The target is TD and POZ domain-containing protein 4 from Caerostris extrusa, or possibly one domain of it.

Target sequence: MWKSDGKTTEDGQIYARTRIAVESRSAVWNIEKFSHLEPYKAITFPINSTKENKQLMNLDLYLTGGQTFEEVLHFKLTARDRTIKMSTIQLSLLDNTGGKTECVKGEVWFNAPEKLHRKLSLMSQLTRNRLMAAKDVYLPNDVLSVQCEVDIFHWSRPERNRGGPLWREGFNTRTTTCKSCR

The starting design is a helical minibinder of 94 residues: NSSSEEEREKMMKEIAKLLDKLEKSDDIESQYHIALHILSTGALDMAAQKNEELLEELEEAKEELQEKWDMMTPEEKKELIEKAKELIKEVKSQ

Backbone model:
Amino acid sequence: MWKSDGKTTEDGQIYARTRIAVESRSAVWNIEKFSHLEPYKAITFPINSTKENKQLMNLDLYLTGGQTFEEVLHFKLTARDRTIKMSTIQLSLLDNTGGKTECVKGEVWFNAPEKLHRKLSLMSQLTRNRLMAAKDVYLPNDVLSVQCEVDIFHWSRPERNRGGPLWREGFNTRTTTCKSCR
Amino acid sequence: NSSSEEEREKMMKEIAKLLDKLEKSDDIESQYHIALHILSTGALDMAAQKNEELLEELEEAKEELQEKWDMMTPEEKKELIEKAKELIKEVKSQ
């Protein structure tokens, strides 16, 4: 939510406020036929806005390696909406009783202007082999169930005054918060 | 036979398997993940050992995959993957 309450002081300084809108998502991602997943190939869970038919983020799962040759659960969270300033994510595995075990969590600030597809990579400590060894607990019917909890923090910029004289003359609001350091 | 040489042979066999998978893959994102995995294991660093030029090339390729991939055009991505394949083969032959 933006407020158009930037004020000019007697010396011409401009004060503006920026609000952060938060969207939270919680979902269970059921990955069927887990034992048949092709290593190194991503499967994707889209995270969409509930208010618009708009994609906010993609959550990808890969079976890929880290510093060993074992295949490890690797997740990648990619921002698809440029208004996203920051996101937190927590991924948990659901066992056969619905119990939760934290898998990975992370926080990312999307403030690098040269990156078009801002992302967060999260490598778990769980190998494919460990999951298969515990298949009765974590892979009932060969389904891996991942509870995804994501908070998405959006930029909210001061808007132009829609009814003020500046709008009538075609003036845009000043670039408020502009730092010009770029 | 030392366990160090046995371990190195085991690692190079695993690298050969991954390289074969990389060569046969036709999906650029899968190729990216395979190449990054090979370079992240440290096995090639061990094979390159005292070759400072190869060690620098390995680290540069890894950094390009990790930090620059998302900003590359499809053509640049293909070029980087081919460069990575050639580098992996060169170091593996050491």

The site includes the target's loop residues Y40 and G65 through F69, with Y62 and K119 on strands. Binder helices 1 and 2 lie against Y40 and F69, while helix 3 reaches K115 and K119. All structures and binding effects here come from computation, not measurement.

The first mutant is L18F/H37Q. Binder L18, in helix 1, packs against target Y40 and F69. H37, in helix 2, touches both rings and G65, and hydrogen-bonds to Y40 and the T68 backbone. Predicted affinity falls sharply, and no reliable pose emerges. Phenylalanine may crowd the rings, or glutamine may fail to replace histidine's contacts.

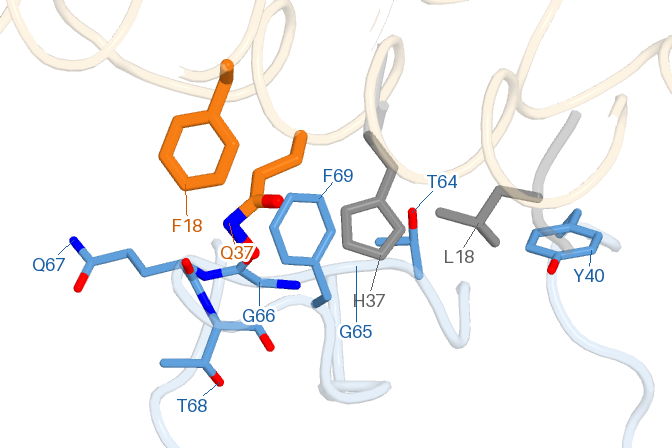
L18F/H37Q near target Y40, T68 and F69, with old side chains gray, new ones orange and target residues blue. Each close-up shows one of several predicted models, with close polar atoms joined by dashes; some don't hold up in repeat predictions, and the text doesn't count them.

Q66D changes a helix 3 glutamine with no lasting target contact. It comes out ahead in the prediction and becomes the running best. D66 only grazes target K119, though its negative charge may suit that lysine. Binder H33 gains a hydrogen bond to the target's Y40 backbone, while H37 loses contact with F69.

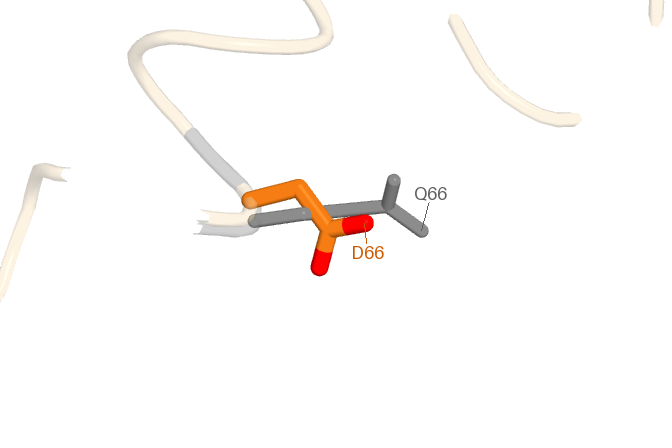
Q66D, with no target residue close enough to draw.

E14G removes a helix 1 side chain that rests on target F69. The mutation is predicted to be deleterious. Glycine hardly reaches the ring and probably weakens the helix. New hydrogen bonds from binder H37 to the target's G65 and G66 backbone apparently do not compensate.

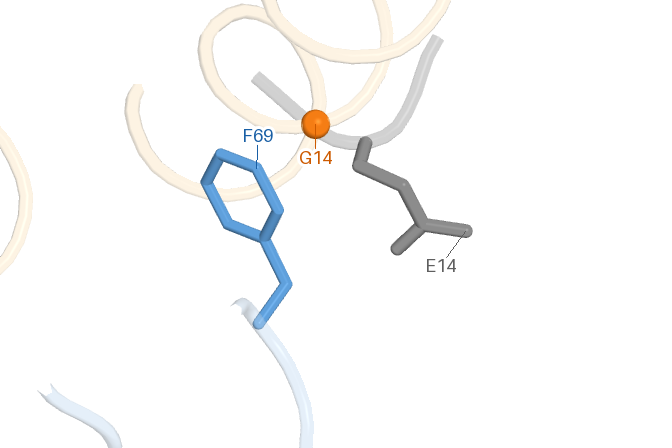
E14G beside target F69.

E14G/K85I pairs the same mutation with one in helix 4, where K85 has no regular contact with the target. This mutant is inferior by the score. I85 also stays off the interface and G14 again only brushes F69, so the glycine is the likely cause.

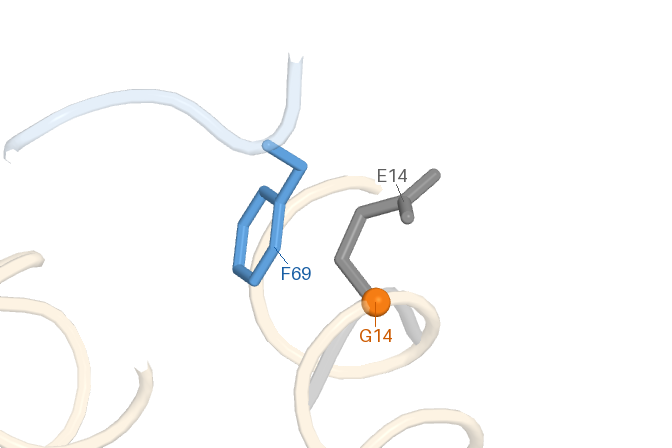
E14G from the double mutant, beside target F69.

L18R/M71A replaces the leucine against target Y40 and F69, along with a helix 3 methionine that lacks a stable contact in the running best. It comes out far behind in the prediction. R18 touches both rings and hydrogen-bonds to Y40 and the F69 backbone, while A71 makes no lasting contact. Burying a charge may cost more than those bonds return, though the alanine could contribute.

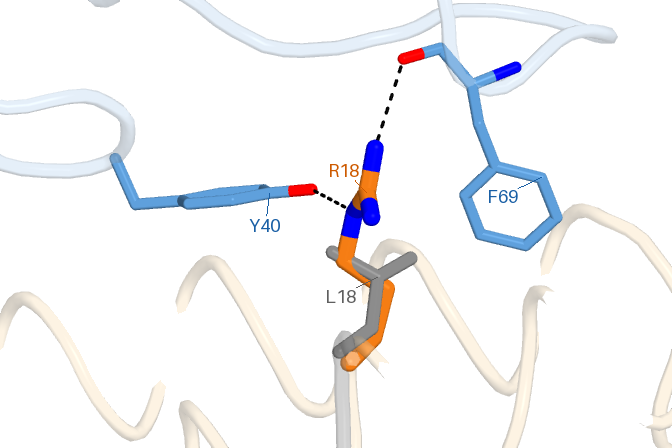
L18R with target Y40 and F69.

E14K reverses the charge of the binder glutamate lying on target F69. Predicted affinity falls. Lysine still packs on the ring, but binder H33 loses its bond to the target's Y40 backbone. Since glycine also trails here, both glutamate's length and its charge may matter.

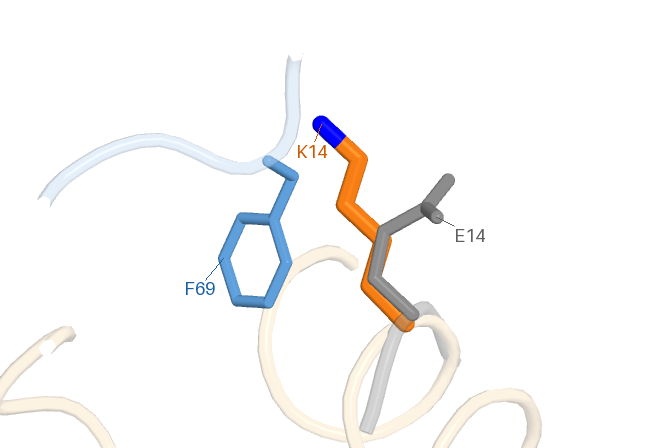
E14K beside target F69.

In K21F/Y32L, the binder gives up a helix 1 lysine that leans on target Y40 and a helix 2 tyrosine that hydrogen-bonds to target K119. The mutant is strongly inferior by the score and has no dependable pose. Leucine cannot make tyrosine's bond, and a rigid ring may fit poorly where lysine could bend.

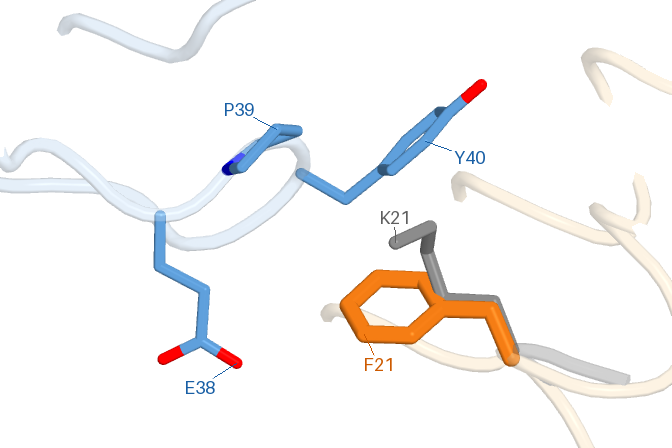
K21F laid onto the earlier design's pose, near target E38, P39 and Y40.

K21E/D70L alters the same lysine against target Y40, plus the helix 3 aspartate that forms a salt bridge with target K119. Predicted affinity drops steeply, and the binder's placement is uncertain. Leucine cannot keep the salt bridge, and E21 may be repelled by the target's nearby E38. Either could be responsible.

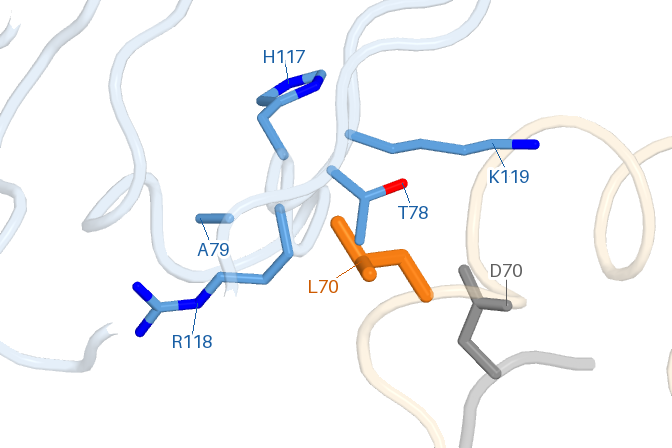
D70L near target H117, R118 and K119.

Y32V/S40E changes two helix 2 residues: Y32, bonded to target K119, and S40, which skims target G66 and Q67. The pair is predicted to be severely deleterious, with no trustworthy pose. Valine lacks the hydroxyl, and glutamate may be too large or too charged for the glycine-rich loop.

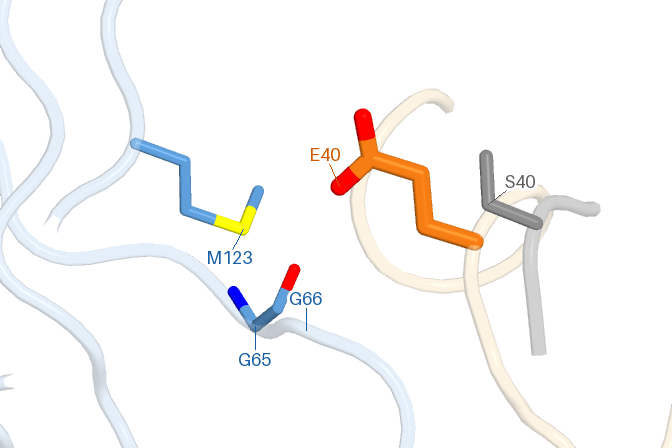
S40E near target G65, G66 and M123.

S40T/T41V changes that serine beside target G66 and Q67, and the neighboring binder threonine that packs on target F69. Predicted affinity rises, and both mutations are carried forward. Binder T40, V41 and L44 now all pack against target Q67, V41 keeps the F69 contact, and H37 regains it. An added methyl and a hydroxyl-to-methyl swap plausibly give the loop a snugger, less polar surface, though their shares are unknown.

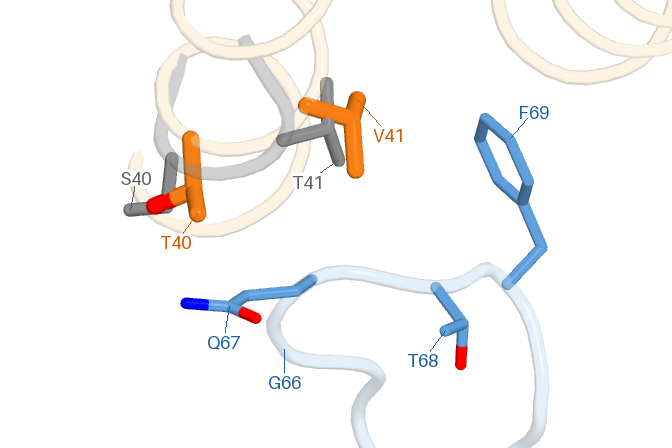
S40T/T41V against target G66, Q67, T68 and F69.

V41F enlarges the binder valine that touches target Q67 and F69. The mutant lands far behind in the prediction. F41 adds a contact with target T68, but binder H37 comes away from G66 and T40 from Q67. The bulky ring probably props the helix off the loop.

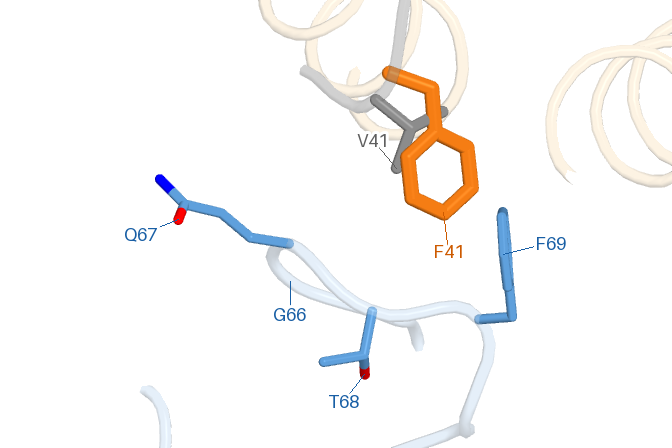
V41F against target G66, Q67, T68 and F69.

H33L/M71D replaces the helix 2 histidine that packs on target Y40 and Y62 and bonds to the Y40 backbone, along with the uninvolved methionine. It is superior by the score and becomes the running best. L33 keeps both tyrosine contacts, binder S30 takes up a bond to the Y40 backbone, and D71 lightly touches target K115 and L116. Binder D70 loses its salt bridge to K119. Leucine may suit the aromatic surface and aspartate the basic patch, but neither is tested alone.

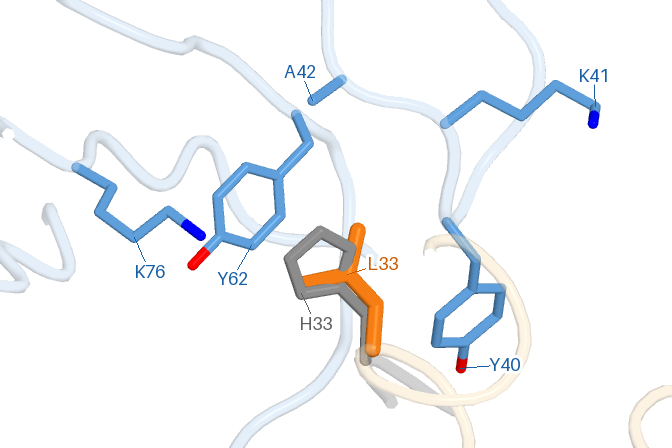
H33L with target Y40, K41, A42, Y62 and K76.

D27W puts tryptophan in a binder loop, where aspartate just brushes target K41. Predicted affinity falls a long way, and no convincing pose is found. So light a contact explains little; the aspartate may stabilize the start of helix 2, or tryptophan may not fit.

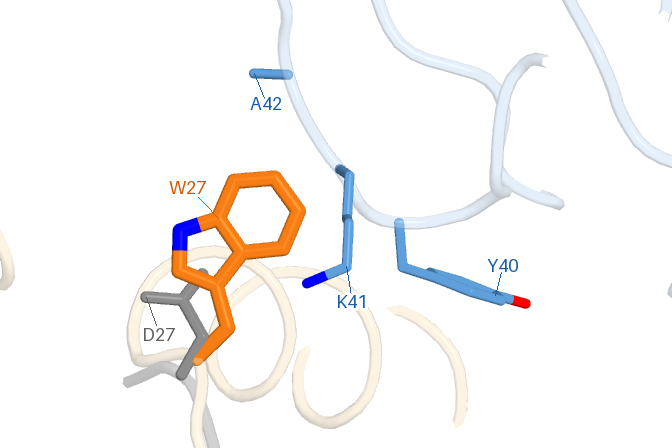
D27W laid onto the earlier design's pose, near target Y40, K41 and A42.

L44P/L80A replaces a helix 2 leucine that packs on target Q67 and a helix 4 leucine away from the interface. The prediction puts it far behind. Neither new residue holds a target contact, and binder H37 and T40 slip off target G66 and Q67, respectively. Proline likely distorts helix 2, while alanine may loosen the binder's core.

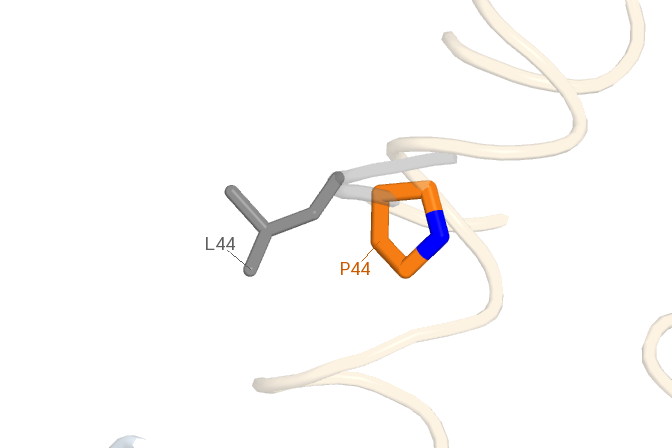
L44P with the old binder laid onto the new pose and no target residue close enough to draw.

S25E/D71E changes a binder loop serine with no persistent contact and the aspartate that grazes target K115 and L116. The pair is predicted to be neutral, so the running best stands. E25 forms a salt bridge with target K41, and E71 only skims L116. An exposed salt bridge may be worth little in water, or the two mutations may cancel.

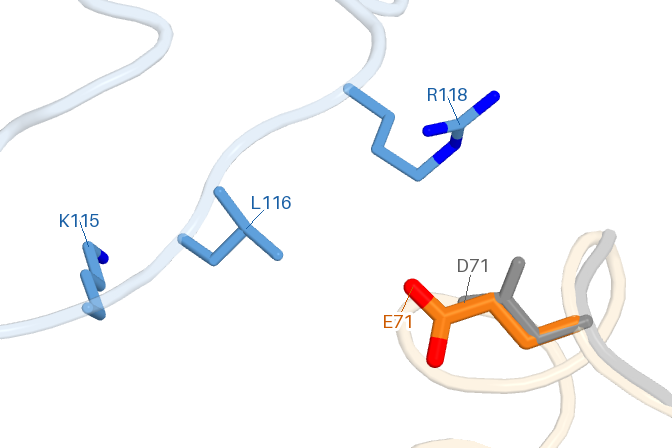
D71E near target K115, L116 and R118.

I34A/H37Q trims a helix 2 isoleucine resting on target Y40 and replaces the histidine that links Y40 to the target's G65–F69 loop. Predicted affinity plunges, leaving no credible pose. Both mutations probably weaken the hold on Y40. H37Q has fared badly in both its pairings, which suggests the histidine matters without proving it.

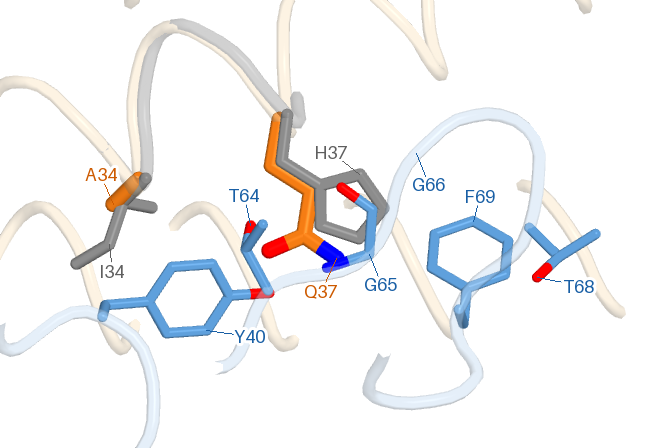
I34A/H37Q laid onto the earlier design's pose, near target Y40, G65, G66, T68 and F69.

The best design overall carries H33L/S40T/T41V/Q66D/M71D. It is far superior to the start by the score, and its interface is modelled with confidence.

Final sequence: NSSSEEEREKMMKEIAKLLDKLEKSDDIESQYLIALHILTVGALDMAAQKNEELLEELEEAKEELDEKWDDMTPEEKKELIEKAKELIKEVKSQ

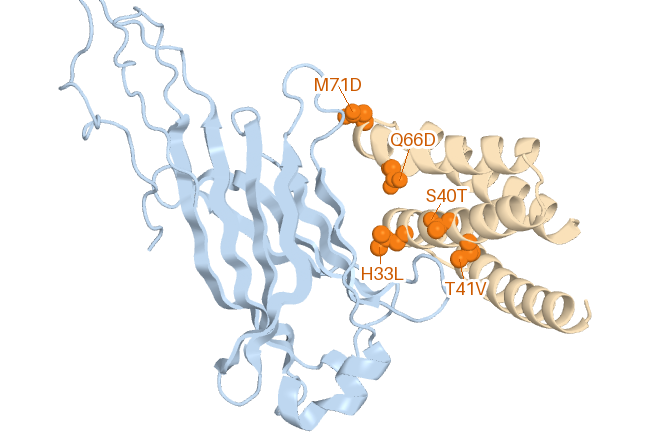
The final complex, with the target pale blue, the binder pale orange and side chains that differ from the start as orange spheres.

The predictions favor a binder that closely covers the target's Y40 and F69, largely with aliphatic side chains. Binder M11, E14 and I15 meet F69, while K21, L33 and I34 meet Y40, with L33 also reaching Y62. L18 spans Y40 and F69, as does H37, which adds hydrogen bonds to Y40 and the T68 backbone. Binder S30 bonds to the target's Y40 backbone and K41.

Along target Q67, the predictions favor compact T40 and V41 on the binder, followed by L44 in an unbroken helix. Near target K119 and K115, they favor the hydrogen-bonding Y32 and acidic residues on helix 3, although the support for positions 32, 70 and 71 comes from paired mutations.

They disfavor glycine or lysine at binder position 14 and large aromatics at 27 or 41. Less certainly, they argue against arginine or phenylalanine at 18, glutamine at 37, glutamate at 40, proline at 44, and replacing K21 or I34. Extra hydrogen bonds or salt bridges do not by themselves ensure higher predicted affinity.